# Exploring an antibody interface on a Neisseria DUF1496 protein

Our target is a DUF1496 domain-containing protein from Neisseria shayeganii, possibly just one domain of it. The site is a patch of strands and adjoining loops, and our binder is an antibody Fv.

Target: MLKQYLPGLALSLLALSGPLHADSGASGREIEFLSPSRNIYCTSWQNRAAVSCLAVQHSQAASGRPASCDLDWTPTVELGSRGAAKRSGLCHGDLPYNPDAGVLAYGQTVQGRDWRCLVAENGVRCENASGRGFHLNRTSRQLF

Starting design: VH: QVQLQQSGAELVKPGASVKLSCKASGYTFTYLFMYWVKQRPGQGLEWIGEIEPYSDITNFNEKFKSKATLTVDKSSSTAYMQLSSLTSEDSAVYYCTRGSYFDYWGQGTLVTVSA VL: DIQMTQSPASLSVSVGETVTITCRASENIYDWLAWYQQKQGKSPQLLVYAADSLKDGVPSRFSGSGSGTQYSLKINSLQSEDFGSYYCQHYYSTPYTFGGGTKLEIK

The two are predicted to dock like this:
């Protein structure tokens, strides 16, 4: 079940660019979603104030892996409520990827507290109210 | 340095179509949405619609959905708006503008629909 | 669609006065709100984005405030170049509608 439909929840749908408004009391519940190909996975944190995305299969530049990471490293891109997006990554055994997360259609938007994402055939675009954001696809994490 | 240069004024007959252009420079064209805004003489601003140049995805104010078509040419960093089946109600200045909020605007294109 | 109700529709004021223009959204727009100035015969120009962030180069006598459904633009110590029309706009969800505008004229 996608959050298509309640605020933090998101379940939505909802041609509705606003997400789910009815995450009634679910302020601790974070948003997660998949692109239609299931290759791009996005989650929120800080009570939906921020969003992070990754591509499962990618050819992005591998720079940024810290020497302290002796496990797998998956590049991510992160966006907070007002600041610039940044390139980051996860040091992980199993990729923290939920295959049961809601799958969006191309052209749909997802609305967090201070961000929104557009899901398109050529990647996912997220931005905050200050106009900062990122484009993520298999090959790049472009920041704007 | 950011510049949105719009095409020149148009004088057209009712029932015709017109295609307006907006050439962007000074930034990466595909990073930001392009928007179109209508302003009739002495009146306020109306949001027509948007296009994401990267994906070609568009959204429209329902009022304009059957009136306007938005396209881009990424190789020339140019956005286009075609207005069809023109009536006197379409006589206005049309602006292109960019961003999530509209931080830069074109100079406007006057369209006059006259029999 | 989110409707933006802007007031007043017009104001006649003198240089040096302080004015406040208000804008009400029909639903919460979570600070996704911009203010524009339009001088006669010119394109609109951005003043404020994200409800309270001043665009670089805009004089500090302009300020935005508000949250939820209620937002304001304040102009302290009005200057002769500040006369013109002012518009609020939300950019939370499409369509990104404008307020009806406020015409600010010299008394």
């Amino acid at each position: 079940m996608l959050k298509q439909y309640l605020p933090g929840l998101a379940l939505s749908l909802l041609a509705l660019s606003g997400p789910l408004h009815a995450d009634s009391g679910a302020s601790g519940r974070e948003i997660e979603f998949l692109s239609p190909s299931r290759n791009i996975y996005c989650t929120s944190w800080q009570n939906r104030a921020a969003v992070s995305c990754l591509a499962v299969q990618h050819s992005q530049a591998a720079s940024g892996r810290p020497a302290s990471c002796d496990l797998d490293w998956t590049p991510t891109v992160e966006l907070g409520s007002r600041g610039a997006a940044k390139r980051s990554g996860l040091c992980h055994g199993d990729l923290p990827y939920n295959p049961d997360a809601g799958v969006l259609a191309y052209g749909q938007t997802v609305q967090g507290r201070d961000w929104r994402c557009l899901v398109a055939e050529n990647g996912v675009r997220c931005e905050n109210a200050s106009g900062r954001g990122f484009h993520l696809n298999r090959t790049s994490r472009q920041l704007f | 340095q950011v510049q949105l240069q719009q095409s020149g004024a148009e004088l057209v007959k009712p029932g015709a179509s017109v295609k307006l252009s907006c050439k962007a420079s000074g930034y990466t064209f595909t990073y930001l949405f392009m928007y179109w805004v209508k302003q009739r003489p002495g009146q306020g601003l109306e949001w027509i619609g948007e296009i994401e140049p990267y994906s070609d995805i568009t959204n429209f104010n329902e009022k304009f959905k059957s009136k306007a078509t938005l396209t881009v040419d990424k190789s020339s960093s140019t956005a286009y708006m075609q207005l069809s089946s023109l009536t006197s109600e379409d006589s206005a200045v049309y602006y292109c503008t960019r961003g999530s909020y509209f931080d830069y605007w074109g100079q406007g294109t006057l369209v006059t629909v006259s029999a | 669609d989110i409707q933006m109700t802007q007031s007043p529709a017009s104001l006649s004021v003198s240089v040096g006065e302080t004015v406040t223009i208000t804008c009400r959204a029909s639903e919460n727009i979570y600070d996704w709100l911009a203010w524009y100035q339009q001088k006669q015969g010119k394109s609109p120009q951005l003043l404020v984005y994200a409800a309270d962030s001043l665009k670089d180069g805009v004089p500090s006598r302009f300020s935005g405030s508000g949250s939820g459904t209620q937002y304001s633009l304040k102009i302290n110590s009005l200057q002769s170049e500040d006369f013109g029309s002012y518009y609020c706009q939300h950019y939370y969800s499409t369509p990104y509608t404008f307020g009806g505008g406020t015409k600010l004229e010299i008394k």

Antibody residues are labelled heavy or light and numbered sequentially along each chain; unlabelled residues are the target's. Every structure and outcome here is computed, not measured. We compare each candidate with the baseline, the best design so far.

## 1. Heavy Ser55 and light Trp32

We begin with heavy p.Ser55Arg and light p.Trp32Phe. The serine grazes Ala120 and Asn122, while the tryptophan lies against Asp114, Trp115, Arg116, Asn128 and Ala129.

The pair is predicted to be very harmful, so we keep the starting design. No reliable pose emerges. Phenylalanine may cover too little surface, though the arginine could also be responsible.

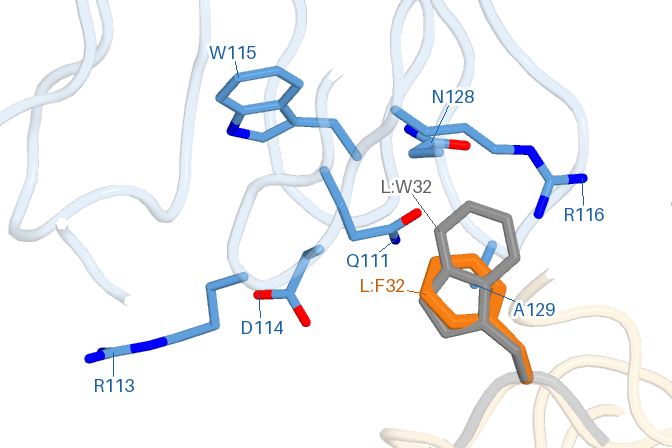
Light p.Trp32Phe overlaid on the baseline pose near Asp114, Trp115 and Arg116, with old side chains gray, new ones orange and target residues blue. Dashes in these pictures mark polar contacts in a single prediction; the text counts only contacts that most of the models share.

## 2. Light Tyr30 and Tyr92

Next come light p.Tyr30His and light p.Tyr92Gln. The first tyrosine brushes Arg113; the second rests on Gln111 and hydrogen-bonds to Arg116 through its backbone.

The modelled interaction gets much weaker, and the baseline stays. Without a dependable pose, we can only suspect that a tyrosine's broad ring is missed.

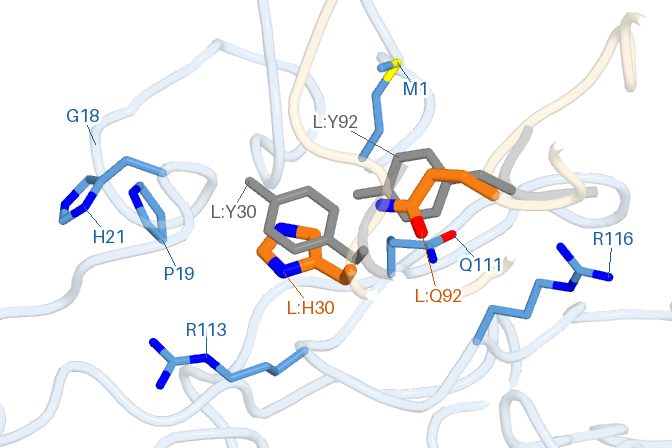
Light p.Tyr92Gln and p.Tyr30His near Gln111, Arg113 and Arg116.

## 3. Light Tyr49 and Ser93

Light p.Tyr49Leu changes a framework residue touching Ser130, and light p.Ser93Gln changes one with no steady contact.

This is a poorer predicted binder, which we set aside. Leucine still meets Ser130, and glutamine skims His21. Elsewhere, heavy Glu52 loses its salt bridge to Arg125 and heavy Tyr54 its hydrogen bond to Asn137, perhaps because the antibody shifts.

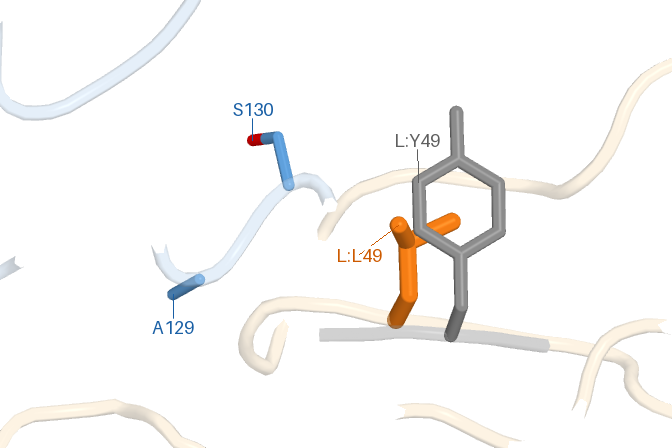
Light p.Tyr49Leu beside Ala129 and Ser130.

## 4. Heavy Gly99 and light Ala50

Now take heavy p.Gly99Arg and light p.Ala50Glu. The glycine has no consistent partner, and the alanine sits against Ala129.

The modelled interaction gets stronger, and both substitutions enter the baseline. Arginine hydrogen-bonds to the Gly131 backbone, while glutamate forms a salt bridge with Arg82 and a hydrogen bond with Ser130. Either longer side chain may help by reaching unused polar groups.

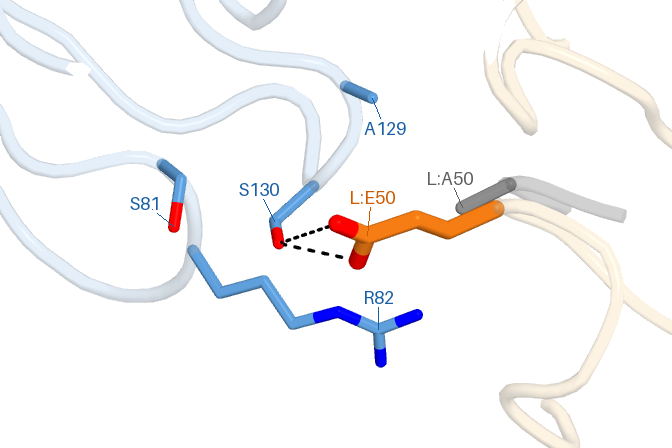
Light p.Ala50Glu with Arg82, Ala129 and Ser130.

## 5. Light Tyr49 and Tyr92

Light p.Tyr49His replaces a ring now just brushing Ala129 and Ser130. Light p.Tyr92Thr replaces the one resting on Gln111, whose backbone bonds to Arg116.

We get a far poorer predicted binder and discard it. Its placement is uncertain, but this second setback involving light Tyr92 suggests that smaller polar residues cannot stand in for its ring.

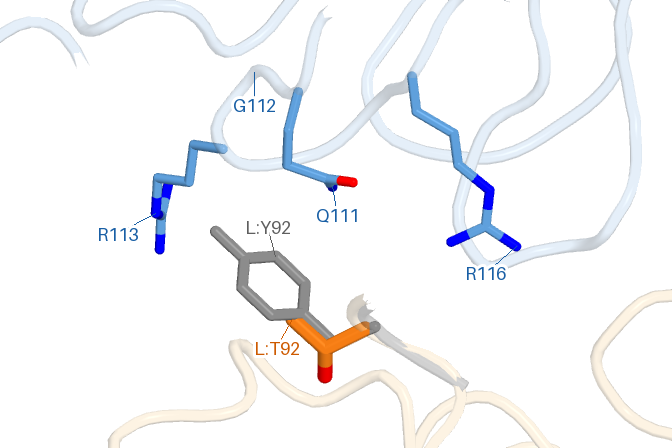
Light p.Tyr92Thr overlaid on the baseline pose near Gln111 and Arg116.

## 6. Heavy Phe33 and light Asp52

Heavy p.Phe33Asp changes a ring lying against Leu118 and Arg125, and light p.Asp52Leu changes a salt-bridge partner of Arg82.

Together they are predicted to be severely harmful, and neither is kept. The model finds no convincing pose. Putting a charge against greasy Leu118 is plausibly costly, although the salt bridge is removed too.

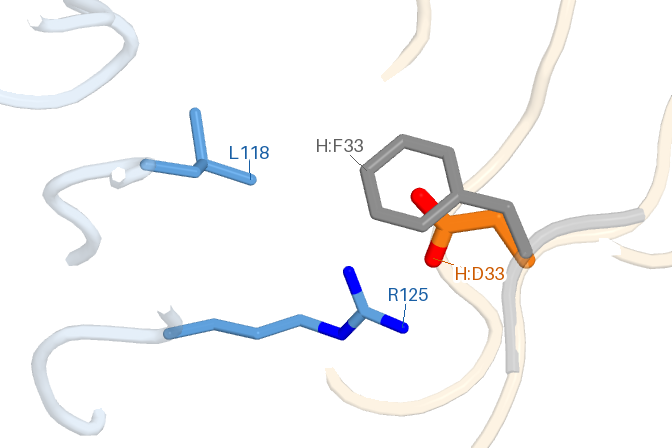
Heavy p.Phe33Asp overlaid on the baseline pose by Leu118 and Arg125.

## 7. Heavy Tyr101 and light Glu50

Here we have heavy p.Tyr101Ile and the reversion light p.Glu50Ala. The tyrosine touches Ser130 and Gly131, bonding to the Ser130 backbone. The glutamate engages Arg82, Ala129 and Ser130.

This is a better predicted binder and becomes our baseline. Isoleucine retains contact with Ser130, alanine's backbone hydrogen-bonds to Arg82, and heavy Arg99 settles against Gly131. Smaller side chains may fit this loop more closely; evidently the glutamate's salt bridge is dispensable.

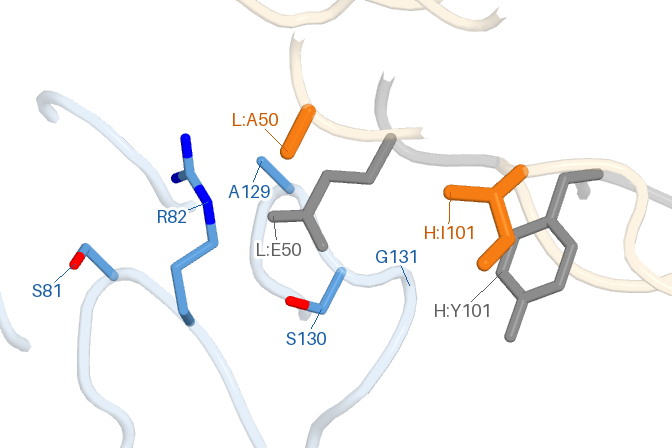
Light p.Glu50Ala and heavy p.Tyr101Ile around Arg82, Ala129, Ser130 and Gly131.

## 8. Heavy Ser55 and light Tyr30

Heavy p.Ser55Arg returns, now with light p.Tyr30Asp. The serine lightly touches Asn122, and the tyrosine skims Arg113 and Asp114.

The modelled interaction weakens sharply, so the baseline stands. Arginine reaches Ala120, aspartate grazes Asp114, and both the heavy Glu52 salt bridge and the light Tyr92 packing disappear. Crowding by arginine or repulsion between the aspartates could be responsible.

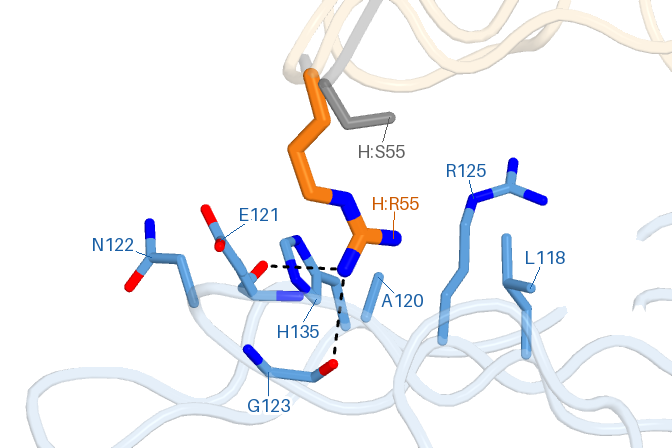
Heavy p.Ser55Arg near Ala120, Asn122 and Arg125.

## 9. Light Asp31 and Tyr91

Consider light p.Asp31Gly with light p.Tyr91Lys. The aspartate hardly reaches Arg82. The tyrosine packs against Ala129 and bonds to its backbone, while its own backbone bonds to Arg116.

Predicted binding is much poorer, and we keep neither. Glycine makes no steady contact, and lysine retains only the Arg116 bond. Losing the hold on Ala129 while adding positive charge near an arginine is a likely cost.

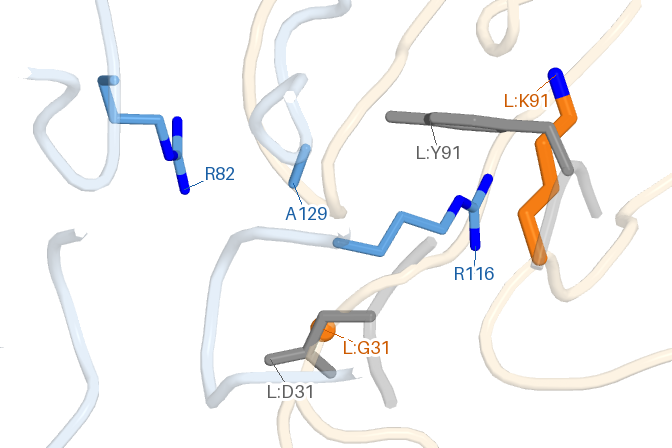
Light p.Tyr91Lys and p.Asp31Gly with Arg82, Arg116 and Ala129.

## 10. Heavy Tyr54 and light Pro95

Heavy p.Tyr54Ser replaces a ring against Asn122 and His135. Light p.Pro95Tyr replaces a residue with no steady target contact.

The combination is predicted to be helpful, and we carry both forward. Serine hydrogen-bonds to Asn122 through backbone and side chain. The new tyrosine finds no partner, but light Ser93 gains backbone bonds to Gln111 and Arg116, and light Thr94 meets Thr109. Replacing proline may let that loop rearrange. The gain comes despite losing the heavy Glu52 salt bridge and the light Tyr92 backbone bond.

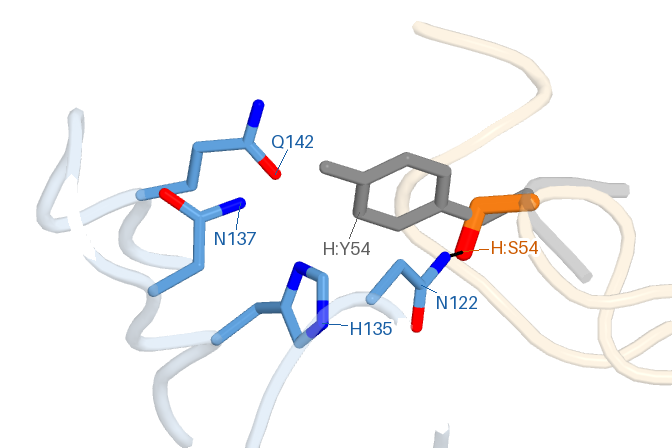
Heavy p.Tyr54Ser near Asn122, His135 and Asn137.

## 11. Heavy Ile57 and light Trp32

We turn to heavy p.Ile57Lys and light p.Trp32Gly. Isoleucine covers Leu118 and Ala120, while tryptophan fills its usual site and now also bonds to the Arg113 backbone.

The modelled interaction becomes far weaker, leaving the baseline unchanged. No pose is trustworthy, perhaps because nonpolar packing is stripped from both chains at once.

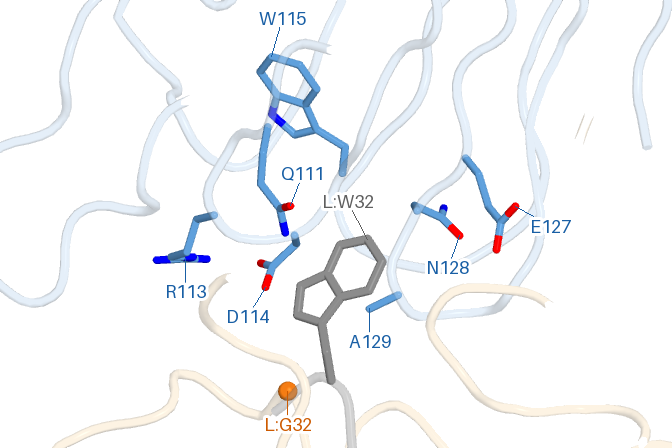
Light p.Trp32Gly near Arg113, Asp114, Trp115 and Ala129.

## 12. Heavy Tyr31 and light Tyr49

Heavy p.Tyr31Asn changes a residue that leans on Gln142 and Phe144 and bonds to Arg125 through its backbone. Light p.Tyr49Phe removes the hydroxyl from the ring against Ser130.

These are predicted to be harmless but bring no clear gain, so the baseline holds. Asparagine keeps the backbone bond without the packing, and phenylalanine still meets Ser130. Neither the heavy-chain ring nor the light-chain hydroxyl seems essential.

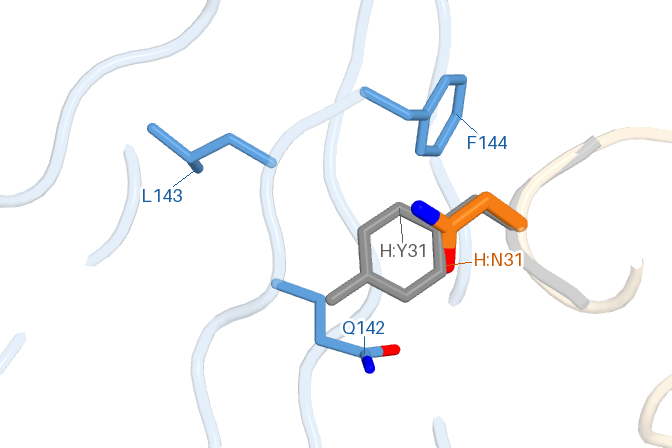
Heavy p.Tyr31Asn beside Gln142, Leu143 and Phe144.

## 13. Light Asp52 and Ser93

Light p.Asp52Ala removes a salt-bridge partner of Arg82. Light p.Ser93Gly trims a residue whose backbone bonds to Gln111 and Arg116.

Predicted binding is about the same, and we stay with the baseline. Alanine makes no steady contact, but glycine preserves both bonds, which need no side chain. The salt bridge looks expendable, casting more suspicion on heavy p.Phe33Asp in candidate 6.

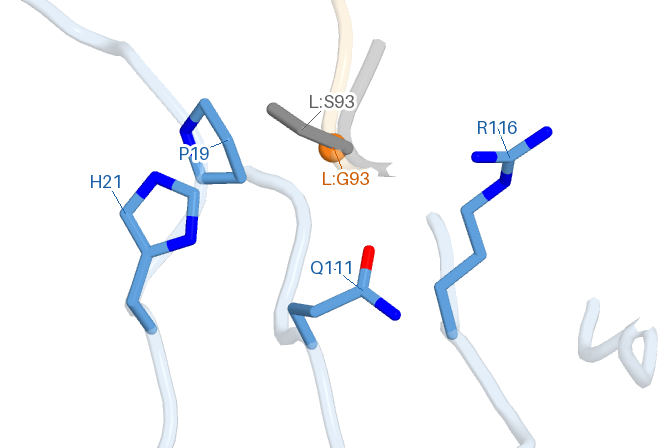
Light p.Ser93Gly near Gln111 and Arg116.

## 14. Heavy Tyr31 and light Trp32

Now we pair heavy p.Tyr31Ile, at the Arg125, Gln142 and Phe144 contact, with light p.Trp32Gln, where the tryptophan spans Arg113 to Arg116, Asn128 and Ala129.

The result is a much poorer predicted binder, which we drop. Isoleucine preserves its predecessor's contacts. Glutamine keeps the Arg113 bond but loses Trp115, Arg116 and Asn128, and light Tyr91 loses its Arg116 bond. Despite new contacts elsewhere, including a heavy Glu50 salt bridge to Arg116, the missing indole surface probably dominates.

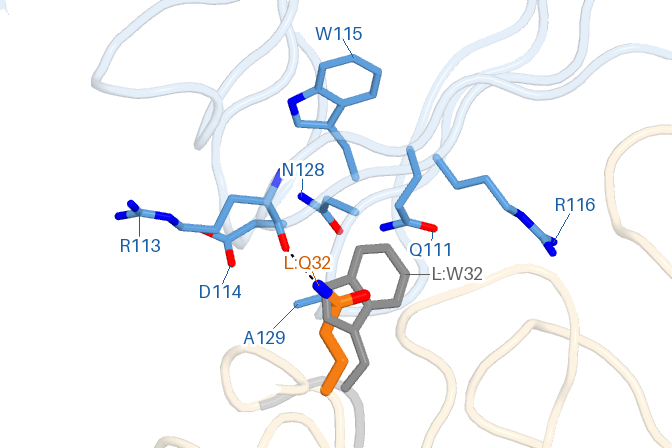
Light p.Trp32Gln among Arg113, Asp114, Trp115, Arg116 and Asn128.

## 15. Light Trp32 and Tyr92

Light p.Trp32Glu puts a charge at that same broad contact, and light p.Tyr92Arg puts another where tyrosine rests on Gln111.

The prediction is that this is highly harmful, so the baseline remains. There is no credible pose to inspect, but charged side chains seem poor substitutes for these aromatic surfaces.

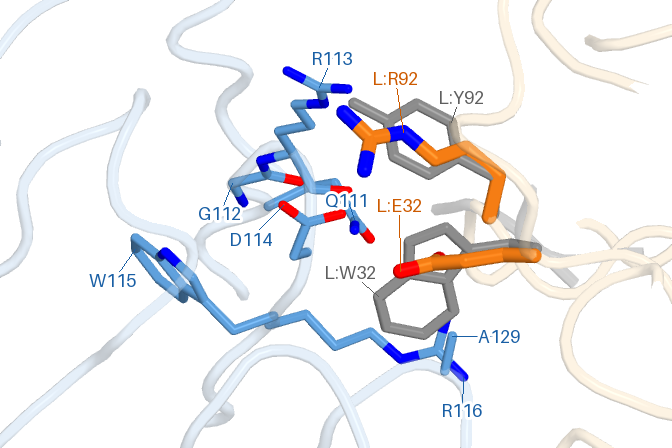
Light p.Trp32Glu and p.Tyr92Arg overlaid on the baseline pose near Gln111, Asp114 and Arg116.

## 16. Heavy Arg99 and light Ser93

Heavy p.Arg99Glu reverses the charge of a residue that touches Gly131 and bonds to its backbone, close to Arg132. Light p.Ser93Ala changes the residue whose backbone bonds to Gln111 and Arg116.

The modelled interaction gets weaker, and we keep neither. Glutamate still touches Gly131 but loses the hydrogen bond and sits near Glu127, while alanine loses the Arg116 bond. Escaping one like charge apparently just introduces another.

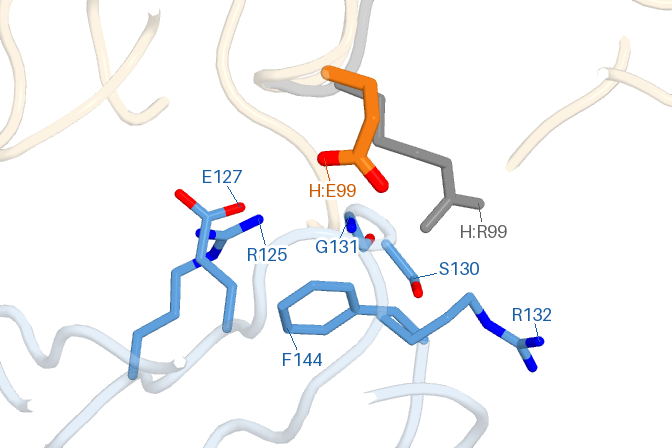
Heavy p.Arg99Glu near Glu127, Gly131 and Arg132.

## What this target wants

Our best design is candidate 10, a far better predicted binder than the start, with a confidently modelled interface. It carries heavy p.Tyr54Ser, p.Gly99Arg and p.Tyr101Ile, plus light p.Pro95Tyr.

Final design: VH: QVQLQQSGAELVKPGASVKLSCKASGYTFTYLFMYWVKQRPGQGLEWIGEIEPSSDITNFNEKFKSKATLTVDKSSSTAYMQLSSLTSEDSAVYYCTRRSIFDYWGQGTLVTVSA VL: DIQMTQSPASLSVSVGETVTITCRASENIYDWLAWYQQKQGKSPQLLVYAADSLKDGVPSRFSGSGSGTQYSLKINSLQSEDFGSYYCQHYYSTYYTFGGGTKLEIK

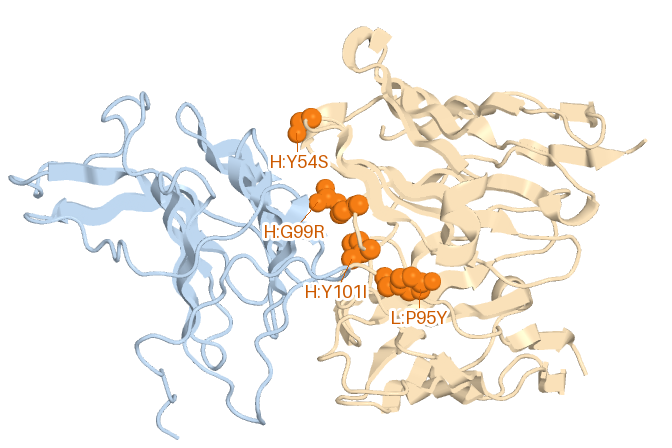
The final complex, with the target pale blue, the antibody pale orange and side chains that differ from the start as orange spheres.

Because substitutions come in pairs, individual credit remains an inference. The predictions most consistently favor light Trp32, spread across Asp114 to Arg116, Asn128 and Ala129, with light Tyr91 on Ala129 and light Tyr92 on Gln111. They also favor nonpolar heavy Phe33 and Ile57 over Leu118.

Around this core, they favor well-placed hydrogen bonds: heavy Ser54 to Asn122, heavy Arg99 to Gly131, and the light Ser93 backbone to Gln111 and Arg116. Heavy Ile101 and light Ala50 suit the loop around Ala129 and Ser130. Light position 49 accepts tyrosine or phenylalanine, while the heavy Tyr31 ring and the salt bridges to Arg82 and Arg125 appear negotiable.

The predictions argue against shrinking or charging the core aromatic residues, placing arginine at heavy position 55, replacing light Tyr30, or putting a charge against Leu118.